Reading the interface of a minibinder against ScdA

One aspartate stands out at this site on ScdA, the iron-sulfur cluster repair protein of Staphylococcus epidermidis: both basic and acidic side chains of the starting binder, a 65-residue minibinder, gather around it. All structures and effects described here are computed from predicted models of the interface, not measured.

The target sequence is: MITKEDIVADVVTDYPKSADIFRNAGIDFCCGGQESIASAVNHKPNIDLNSLLNKLNHIDNTEGNSTINPKFLNVESLIQYIQSAYHETLKEEFKNLTPYMTKLAKVHGPSHPYLLKLQDLYREFRDSMLDHIRKEDEEDFPKLIQYSQGQDVQNIKIILEDLINDHEDTGQLLNVMNQLTSDYQTPEEACGTWKLVYQRLQNIERQTHQHVHLENHVLFKKVS

The starting binder is: NRARLKAKLRRKIRFMRTLAEIGSPDFDARAEDTIRLARRQPVLRPYLGAVIREARELREAIARQ

In silico complex, binder last:
């Protein structure tokens, strides 16, 4: 039974399907989430606490729909999972989505100037994320693996603080993109490309929130 | 390394500019974060004055909106 005293990030760790419920409610479970559900709701005037708890307690946990919970992986296996499930997929998504973002801004930007700003934010997010992923894959994650194997890694705390800071920067970019698009709501006249771009950006947002939660609240806890 | 920190500062400055252009309520928080990065990192301290000046100019531009 999930209660109002449970910690948001811990609920997502134990019940990964809860992430979408918190995200739809506007509750941070990835960069933040170290607070109780009650505390998180306290600053959300449009959220009914009992309705939220009801949704959380009706998550489908049947064996037929279960996935392997990454919290049970050791550090090296968890890193390989993160790289395959999030890093490589995001790199491919940026490759595939960028031309459509460019087309959207080019075709509709003159009559909808905020789309030019969306393109700017998208490029900043993409470039920041690619740099962050490269640093993790090539520099920081190897050191986390060494540390988990008992090797002396003097700067482990500084590494984690820098990565958490990068996650905060990424979260702020996603939040502004979400605000600018009104939660990725297309206008009535939107063409197929416009709808496609918003749908894929929203999916990137969802996947990045899951990705950051897994690093901040699962991986980094295993090495701190 | 030092080049990565300079690139990070450039990205934060671009983000700050975009926030000013769209009138985001997050501008002040992001401006302070950008200034903090430049102040805290020795390699970036030569840019600190310019960052503070630009944050002030952008804030004034927002106020004229």

That aspartate is target D169, part of a helical surface. Binder helix 1 supplies most of the contacts, with helix 2 alongside. Throughout, residues numbered above 100 belong to the target and the rest to the binder. Each candidate is made from the running best, initially the starting binder, and compared with it.

1. E21D shortens an acidic side chain on helix 1, and predicted binding is essentially unchanged. Like the glutamate, D21 lies against target K117 and forms a salt bridge with it. The flexible lysine can probably accommodate either length. The mutation is not kept.

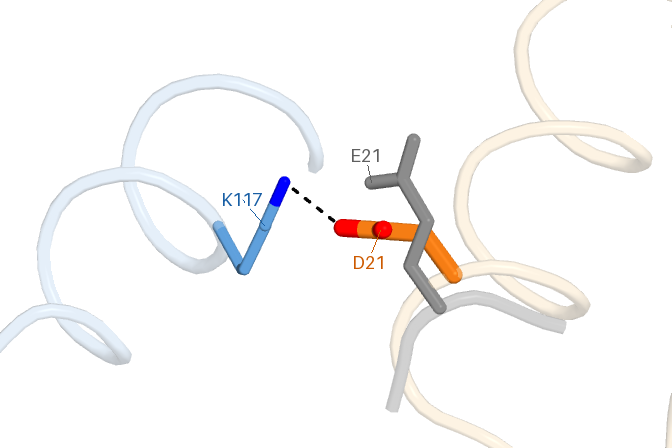
E21D beside target K117, with the old side chain in gray, the new one in orange and target residues in blue. In every panel, a dashed line is a polar contact in that particular model; the text goes by what most predictions agree on, which may be fewer bonds.

2. K8R, on helix 1, ranks about level with the start. The lysine hydrogen-bonds to target N165 and pairs with D166 and D169. In a shifted pose, arginine keeps N165 and D169 as partners and trades D166 for E168. One set of charge pairs seems to substitute for another, and the start remains the running best.

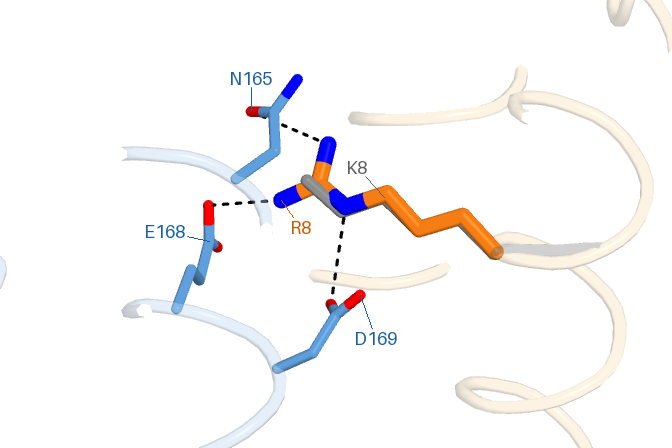
K8R with target N165, E168 and D169, the old binder overlaid on the new pose.

3. R4Y and K8R together leave predicted binding much as it was. Near the beginning of helix 1, R4 pairs with target D131 and rests on K135, but sits close to the like-charged R134. Tyrosine instead hydrogen-bonds to D166 and the backbone of D162, while R8 maintains the salt bridge to D169. Gains and losses may cancel, and neither mutation is carried forward.

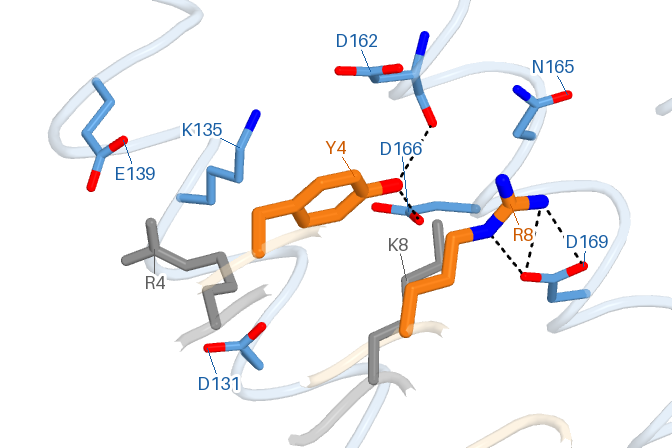
R4Y and K8R among target D131, K135, D162, N165, D166 and D169.

4. K12N with I22L, both on helix 1, brings no clear predicted gain or loss. Asparagine gives up the salt bridge to target D169 and only grazes it, while leucine rests on K117 as isoleucine does. The K12 charge pair looks dispensable here, although new contacts from binder D26 could mask its loss. The running best stays.

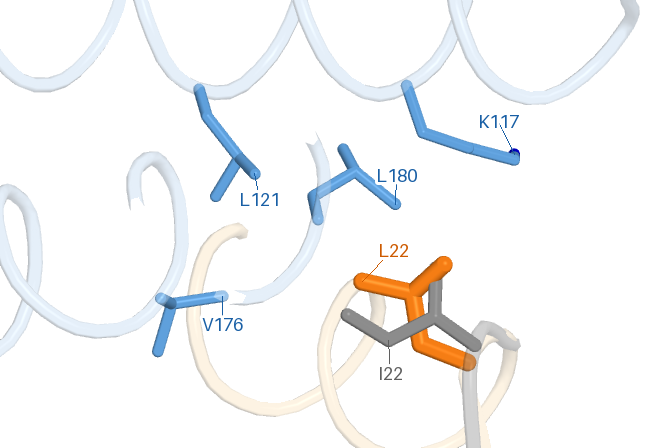
I22L with target K117, L121, V176 and L180.

5. With L19M, late in helix 1, predicted binding is unchanged. Leucine contacts target V176, whereas the more flexible methionine lies against Q172. This looks like an even exchange of packing partners, and L19 is retained.

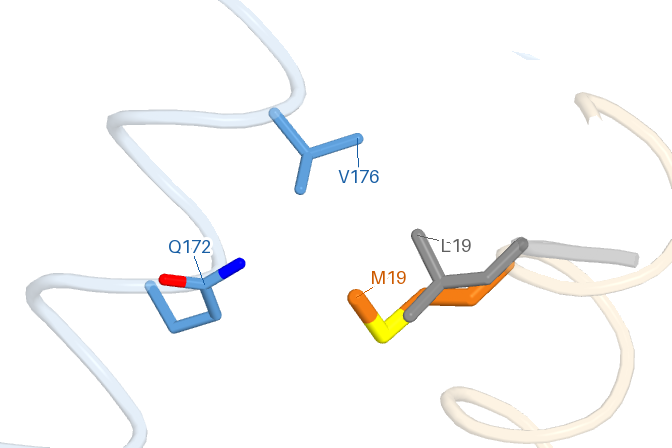
L19M near target Q172 and V176.

6. I22W is expected to reduce affinity. The indole reaches beyond target K117 to V176 and L180, but elsewhere binder F15 leaves L121 and R4 loses its salt bridge to D131. A bulky ring may win local contact at the expense of how the whole helix sits. I22 stays.

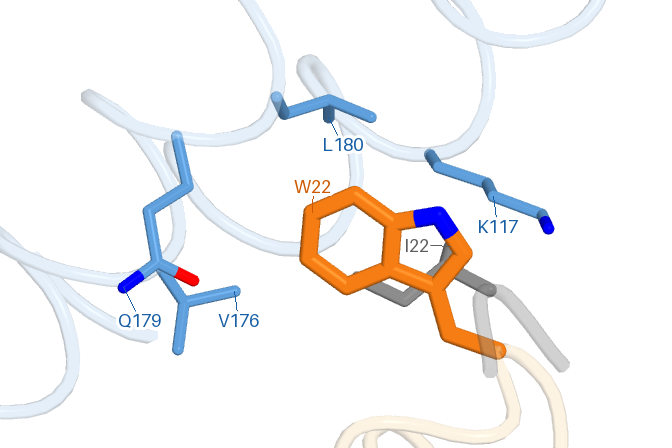
I22W with target K117, V176, Q179 and L180.

7. K8S on helix 1 and D33K on helix 2 rank slightly worse as a pair. D33 sits near the like-charged target D169, and lysine there pairs with E168 and D169 and hydrogen-bonds to N165. Serine, however, holds none of the contacts made by K8. That loss may outweigh the charge reversal, though the effects are not separated. Both are dropped.

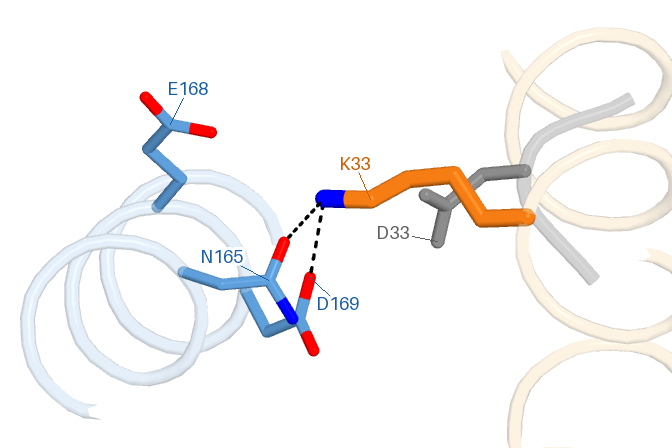
D33K with target N165, E168 and D169.

8. R14L, in the middle of helix 1, gives a large predicted gain. Arginine forms a salt bridge with target E124, whereas leucine settles against D120 and L121. The pose shifts, and binder R10 takes over the pairing with E124. The likely benefit is that a nonpolar side chain now covers L121 while the neighboring acid still has a partner. This candidate becomes the running best.

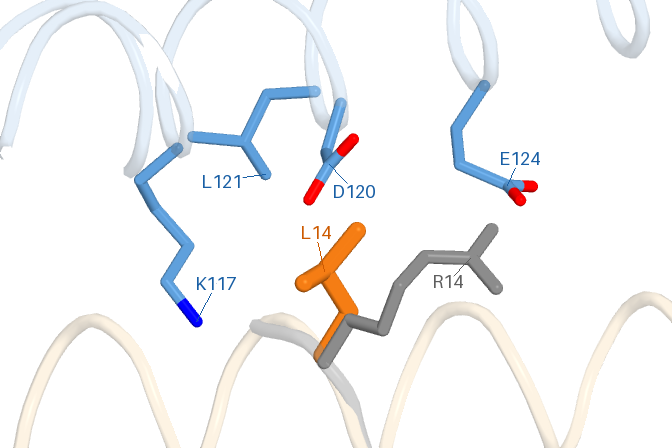
R14L with target K117, D120, L121 and E124, the old binder overlaid on the new pose.

9. T18Y, one turn further along, ranks far worse. In the running best, threonine nestles among target K117, V176 and L180. Tyrosine contacts L121 in place of L180, the pose moves, and the salt bridges from R4 to D166 and R10 to E124 disappear. The ring is probably too large for this space, so T18 stays.

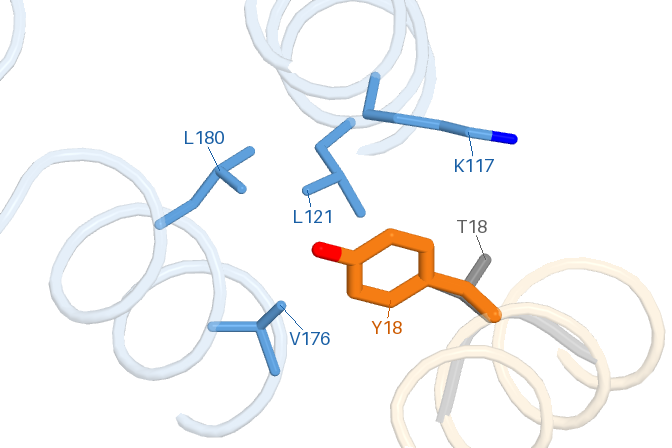
T18Y with target K117, L121, V176 and L180, the old binder overlaid on the new pose.

10. R4K makes little difference to predicted binding. Arginine spans target D131 and D166, while lysine pairs with D162 and D166. With several carboxylates within reach, this end of the helix seems able to change partners at little cost. The mutation is not kept.

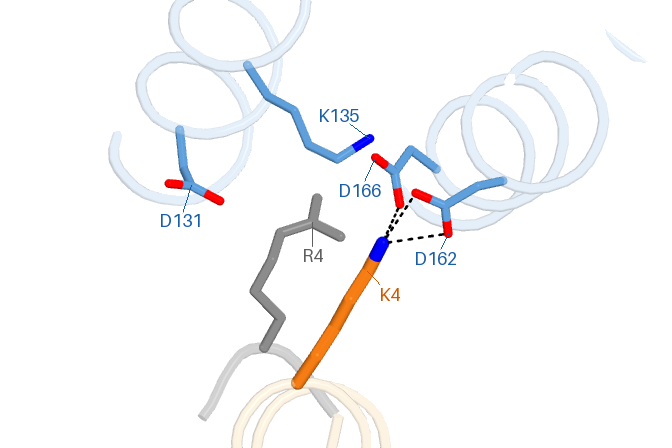
R4K among target D131, K135, D162 and D166.

11. T18I, combined with D26L on helix 2, produces a large predicted loss. In a shifted pose, isoleucine lies on target D120 and L121, away from the threonine's partners. Leucine cannot reproduce the hydrogen bond from D26 to Q179 and merely brushes the surface. Either mutation could be responsible, and both are discarded.

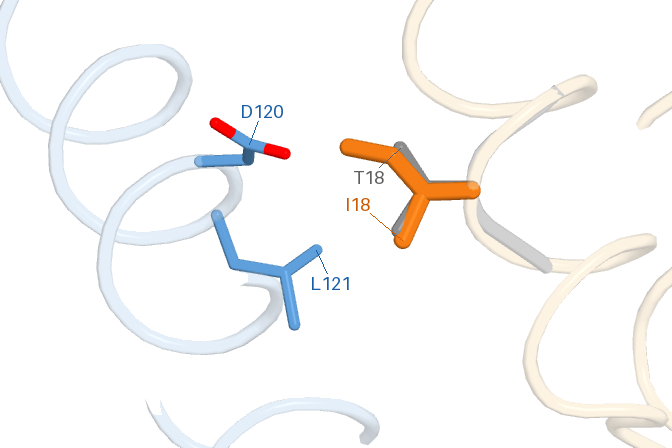
T18I with target D120 and L121, the old binder overlaid on the new pose.

12. K8R, now in the presence of L14, slightly improves predicted binding. Lysine here engages only target D169, while arginine keeps that contact and also reaches D166, plausibly through its broad guanidinium group. The same mutation is neutral in candidate 2, so its value appears to depend on the pose. The running best now carries K8R and R14L.

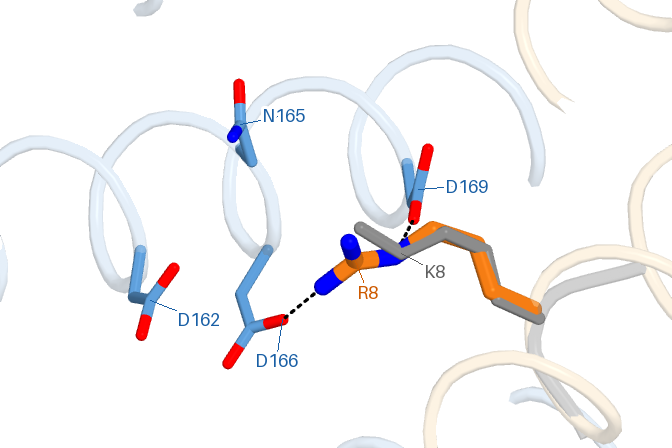
K8R with target D162, N165, D166 and D169.

13. L14N is expected to reduce affinity sharply. Leucine lies against target L121 and E124, but asparagine makes only glancing contact with K117 and L121. Because the side chains have similar shapes, the comparison points to nonpolar surface as what matters at this position. L14 is retained.

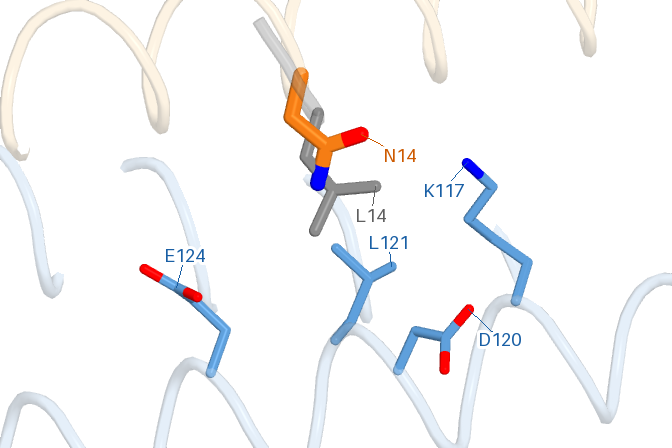
L14N with target K117, D120, L121 and E124.

14. S24L, in the loop between helices 1 and 2, ranks far worse. Serine hydrogen-bonds to target Q179, whereas leucine can only lean against it. The salt bridges from R8 to D166 and R10 to E124 are also lost, suggesting that this small polar residue helps seat distant parts of the binder. S24 stays.

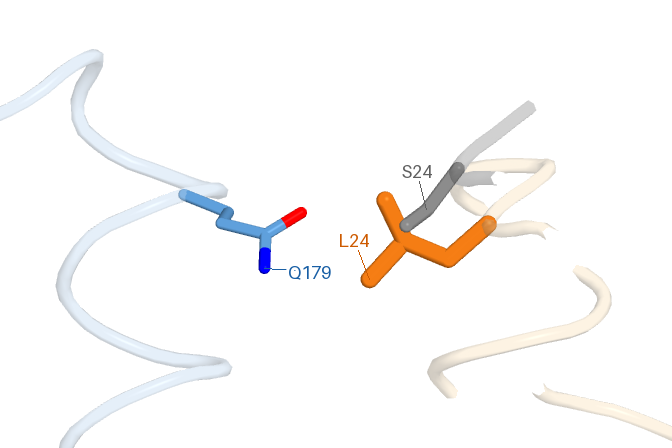
S24L beside target Q179.

15. With L14E, predicted binding is greatly reduced. Glutamate gains a salt bridge to target K117 but abandons the packing against L121 and E124. Arginine, asparagine and glutamate all fare much worse than leucine here, so neither charge nor a neutral amide seems to replace hydrophobic contact. The running best is unchanged.

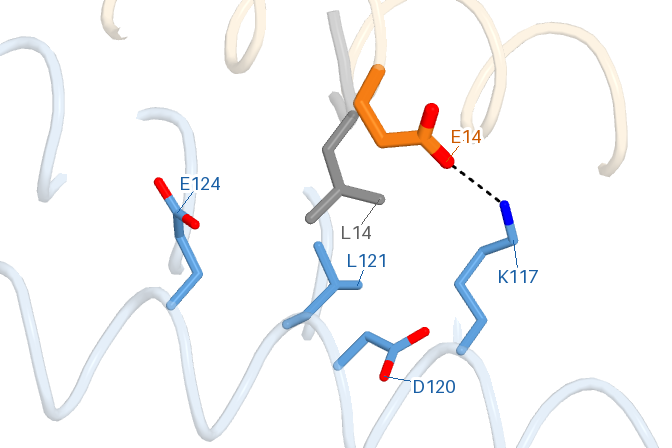
L14E with target K117, D120, L121 and E124.

16. R8Y and I22S together bring a large predicted loss. Tyrosine hydrogen-bonds to target D166 but cannot form arginine's salt bridges to D166 and D169. Serine touches V176, where isoleucine covers Q179 and L180. The binder adopts a different pose, perhaps because both ends of helix 1 lose their hold at once. Neither mutation can be singled out, and neither is kept.

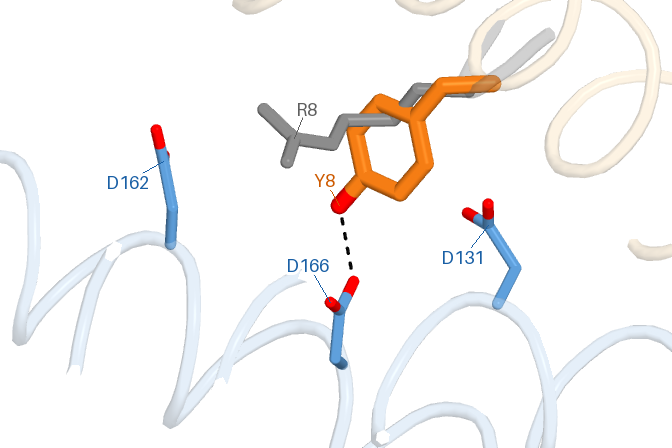
R8Y with target D131, D162 and D166, the old binder overlaid on the new pose.

17. R30S, on helix 2, ranks about the same as the running best. Arginine rests on target Q172, while serine finds no lasting partner, and the hydrogen bond from binder D33 to Q172 goes too. These contacts apparently contribute little. The mutation is not carried forward.

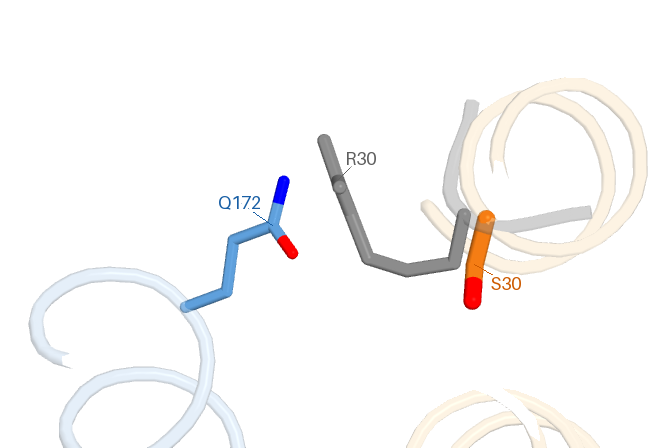
R30S beside target Q172.

18. R4Y with F15A, both on helix 1, improves predicted binding. Tyrosine lies against target D166 and hydrogen-bonds to it, giving up arginine's salt bridges but removing a positive charge near K135. Alanine loses the phenylalanine's packing against Q172 and L173 and scarcely reaches V176. The contacts alone do not explain the gain, nor show which mutation supplies it. Both enter the running best.

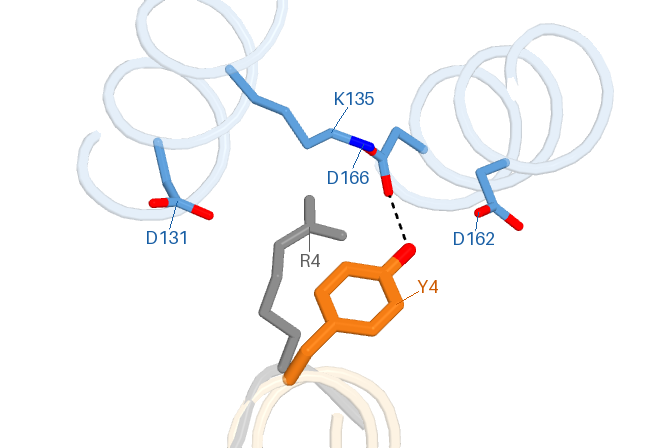
R4Y among target D131, K135, D162 and D166.

19. Y4R with A15L leaves predicted binding about the same. Arginine again pairs with target D131 and D166, and leucine contacts Q172, L173 and V176. This sequence differs from candidate 12 only in having leucine for phenylalanine at position 15, yet it keeps level with candidate 18. That suggests, indirectly, that removing the phenylalanine matters more than adding the tyrosine. Y4 and A15 stay.

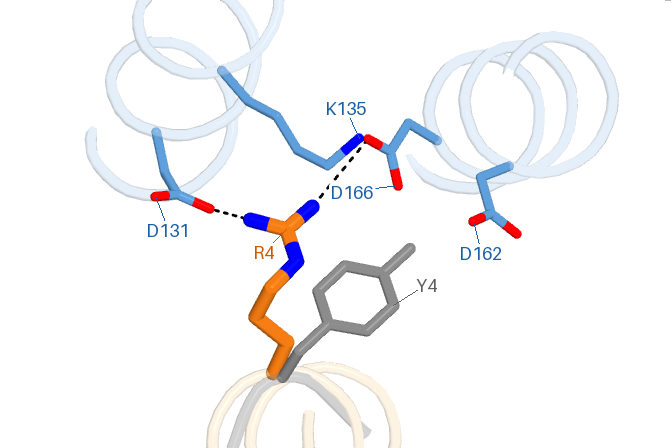
Y4R among target D131, K135, D162 and D166.

The best design overall is candidate 18, which carries R4Y, K8R, R14L and F15A. It ranks far better than the start, and its interface is predicted with confidence.

Its sequence is: NRAYLKARLRRKILAMRTLAEIGSPDFDARAEDTIRLARRQPVLRPYLGAVIREARELREAIARQ

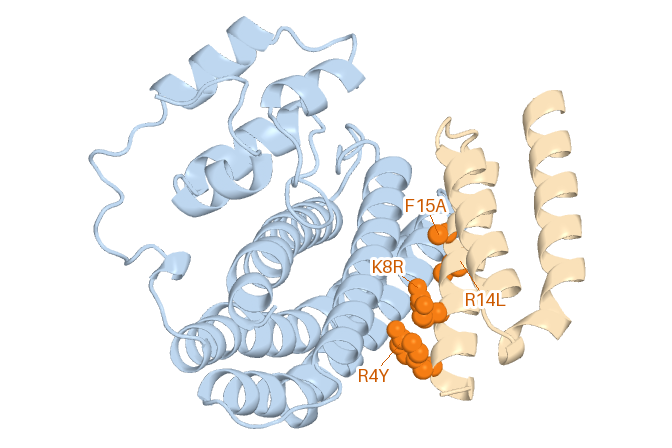
The whole final complex, with the target in pale blue, the binder in pale orange and the side chains that differ from the start as orange spheres.

What the predictions favor most clearly against this target is a nonpolar side chain, leucine, at binder position 14, lying against target L121 between D120 and E124. Charge is better placed beside that contact: binder R10 and R11 pair with E124, and R8 and K12 with D169. At position 8, arginine has a slight edge over lysine once L14 is present.

Toward the other end of the site, the predictions favor a compact threonine at position 18 among target K117, V176 and L180, and a medium aliphatic residue at 22. They also favor serine at 24 for its hydrogen bond to Q179. Binder D26 shares that partner, although its contribution is not isolated. Alanine or leucine appears preferable to phenylalanine at 15, while positions 4, 19, 21 and 30 tolerate the substitutions tried.

The changes to avoid, on these predictions, are polar or charged residues at 14, large aromatic rings at 18 or 22, and nonpolar replacements for the hydrogen-bonding partners of Q179. An added local contact is no guarantee of a predicted gain when it unsettles the rest of the helix.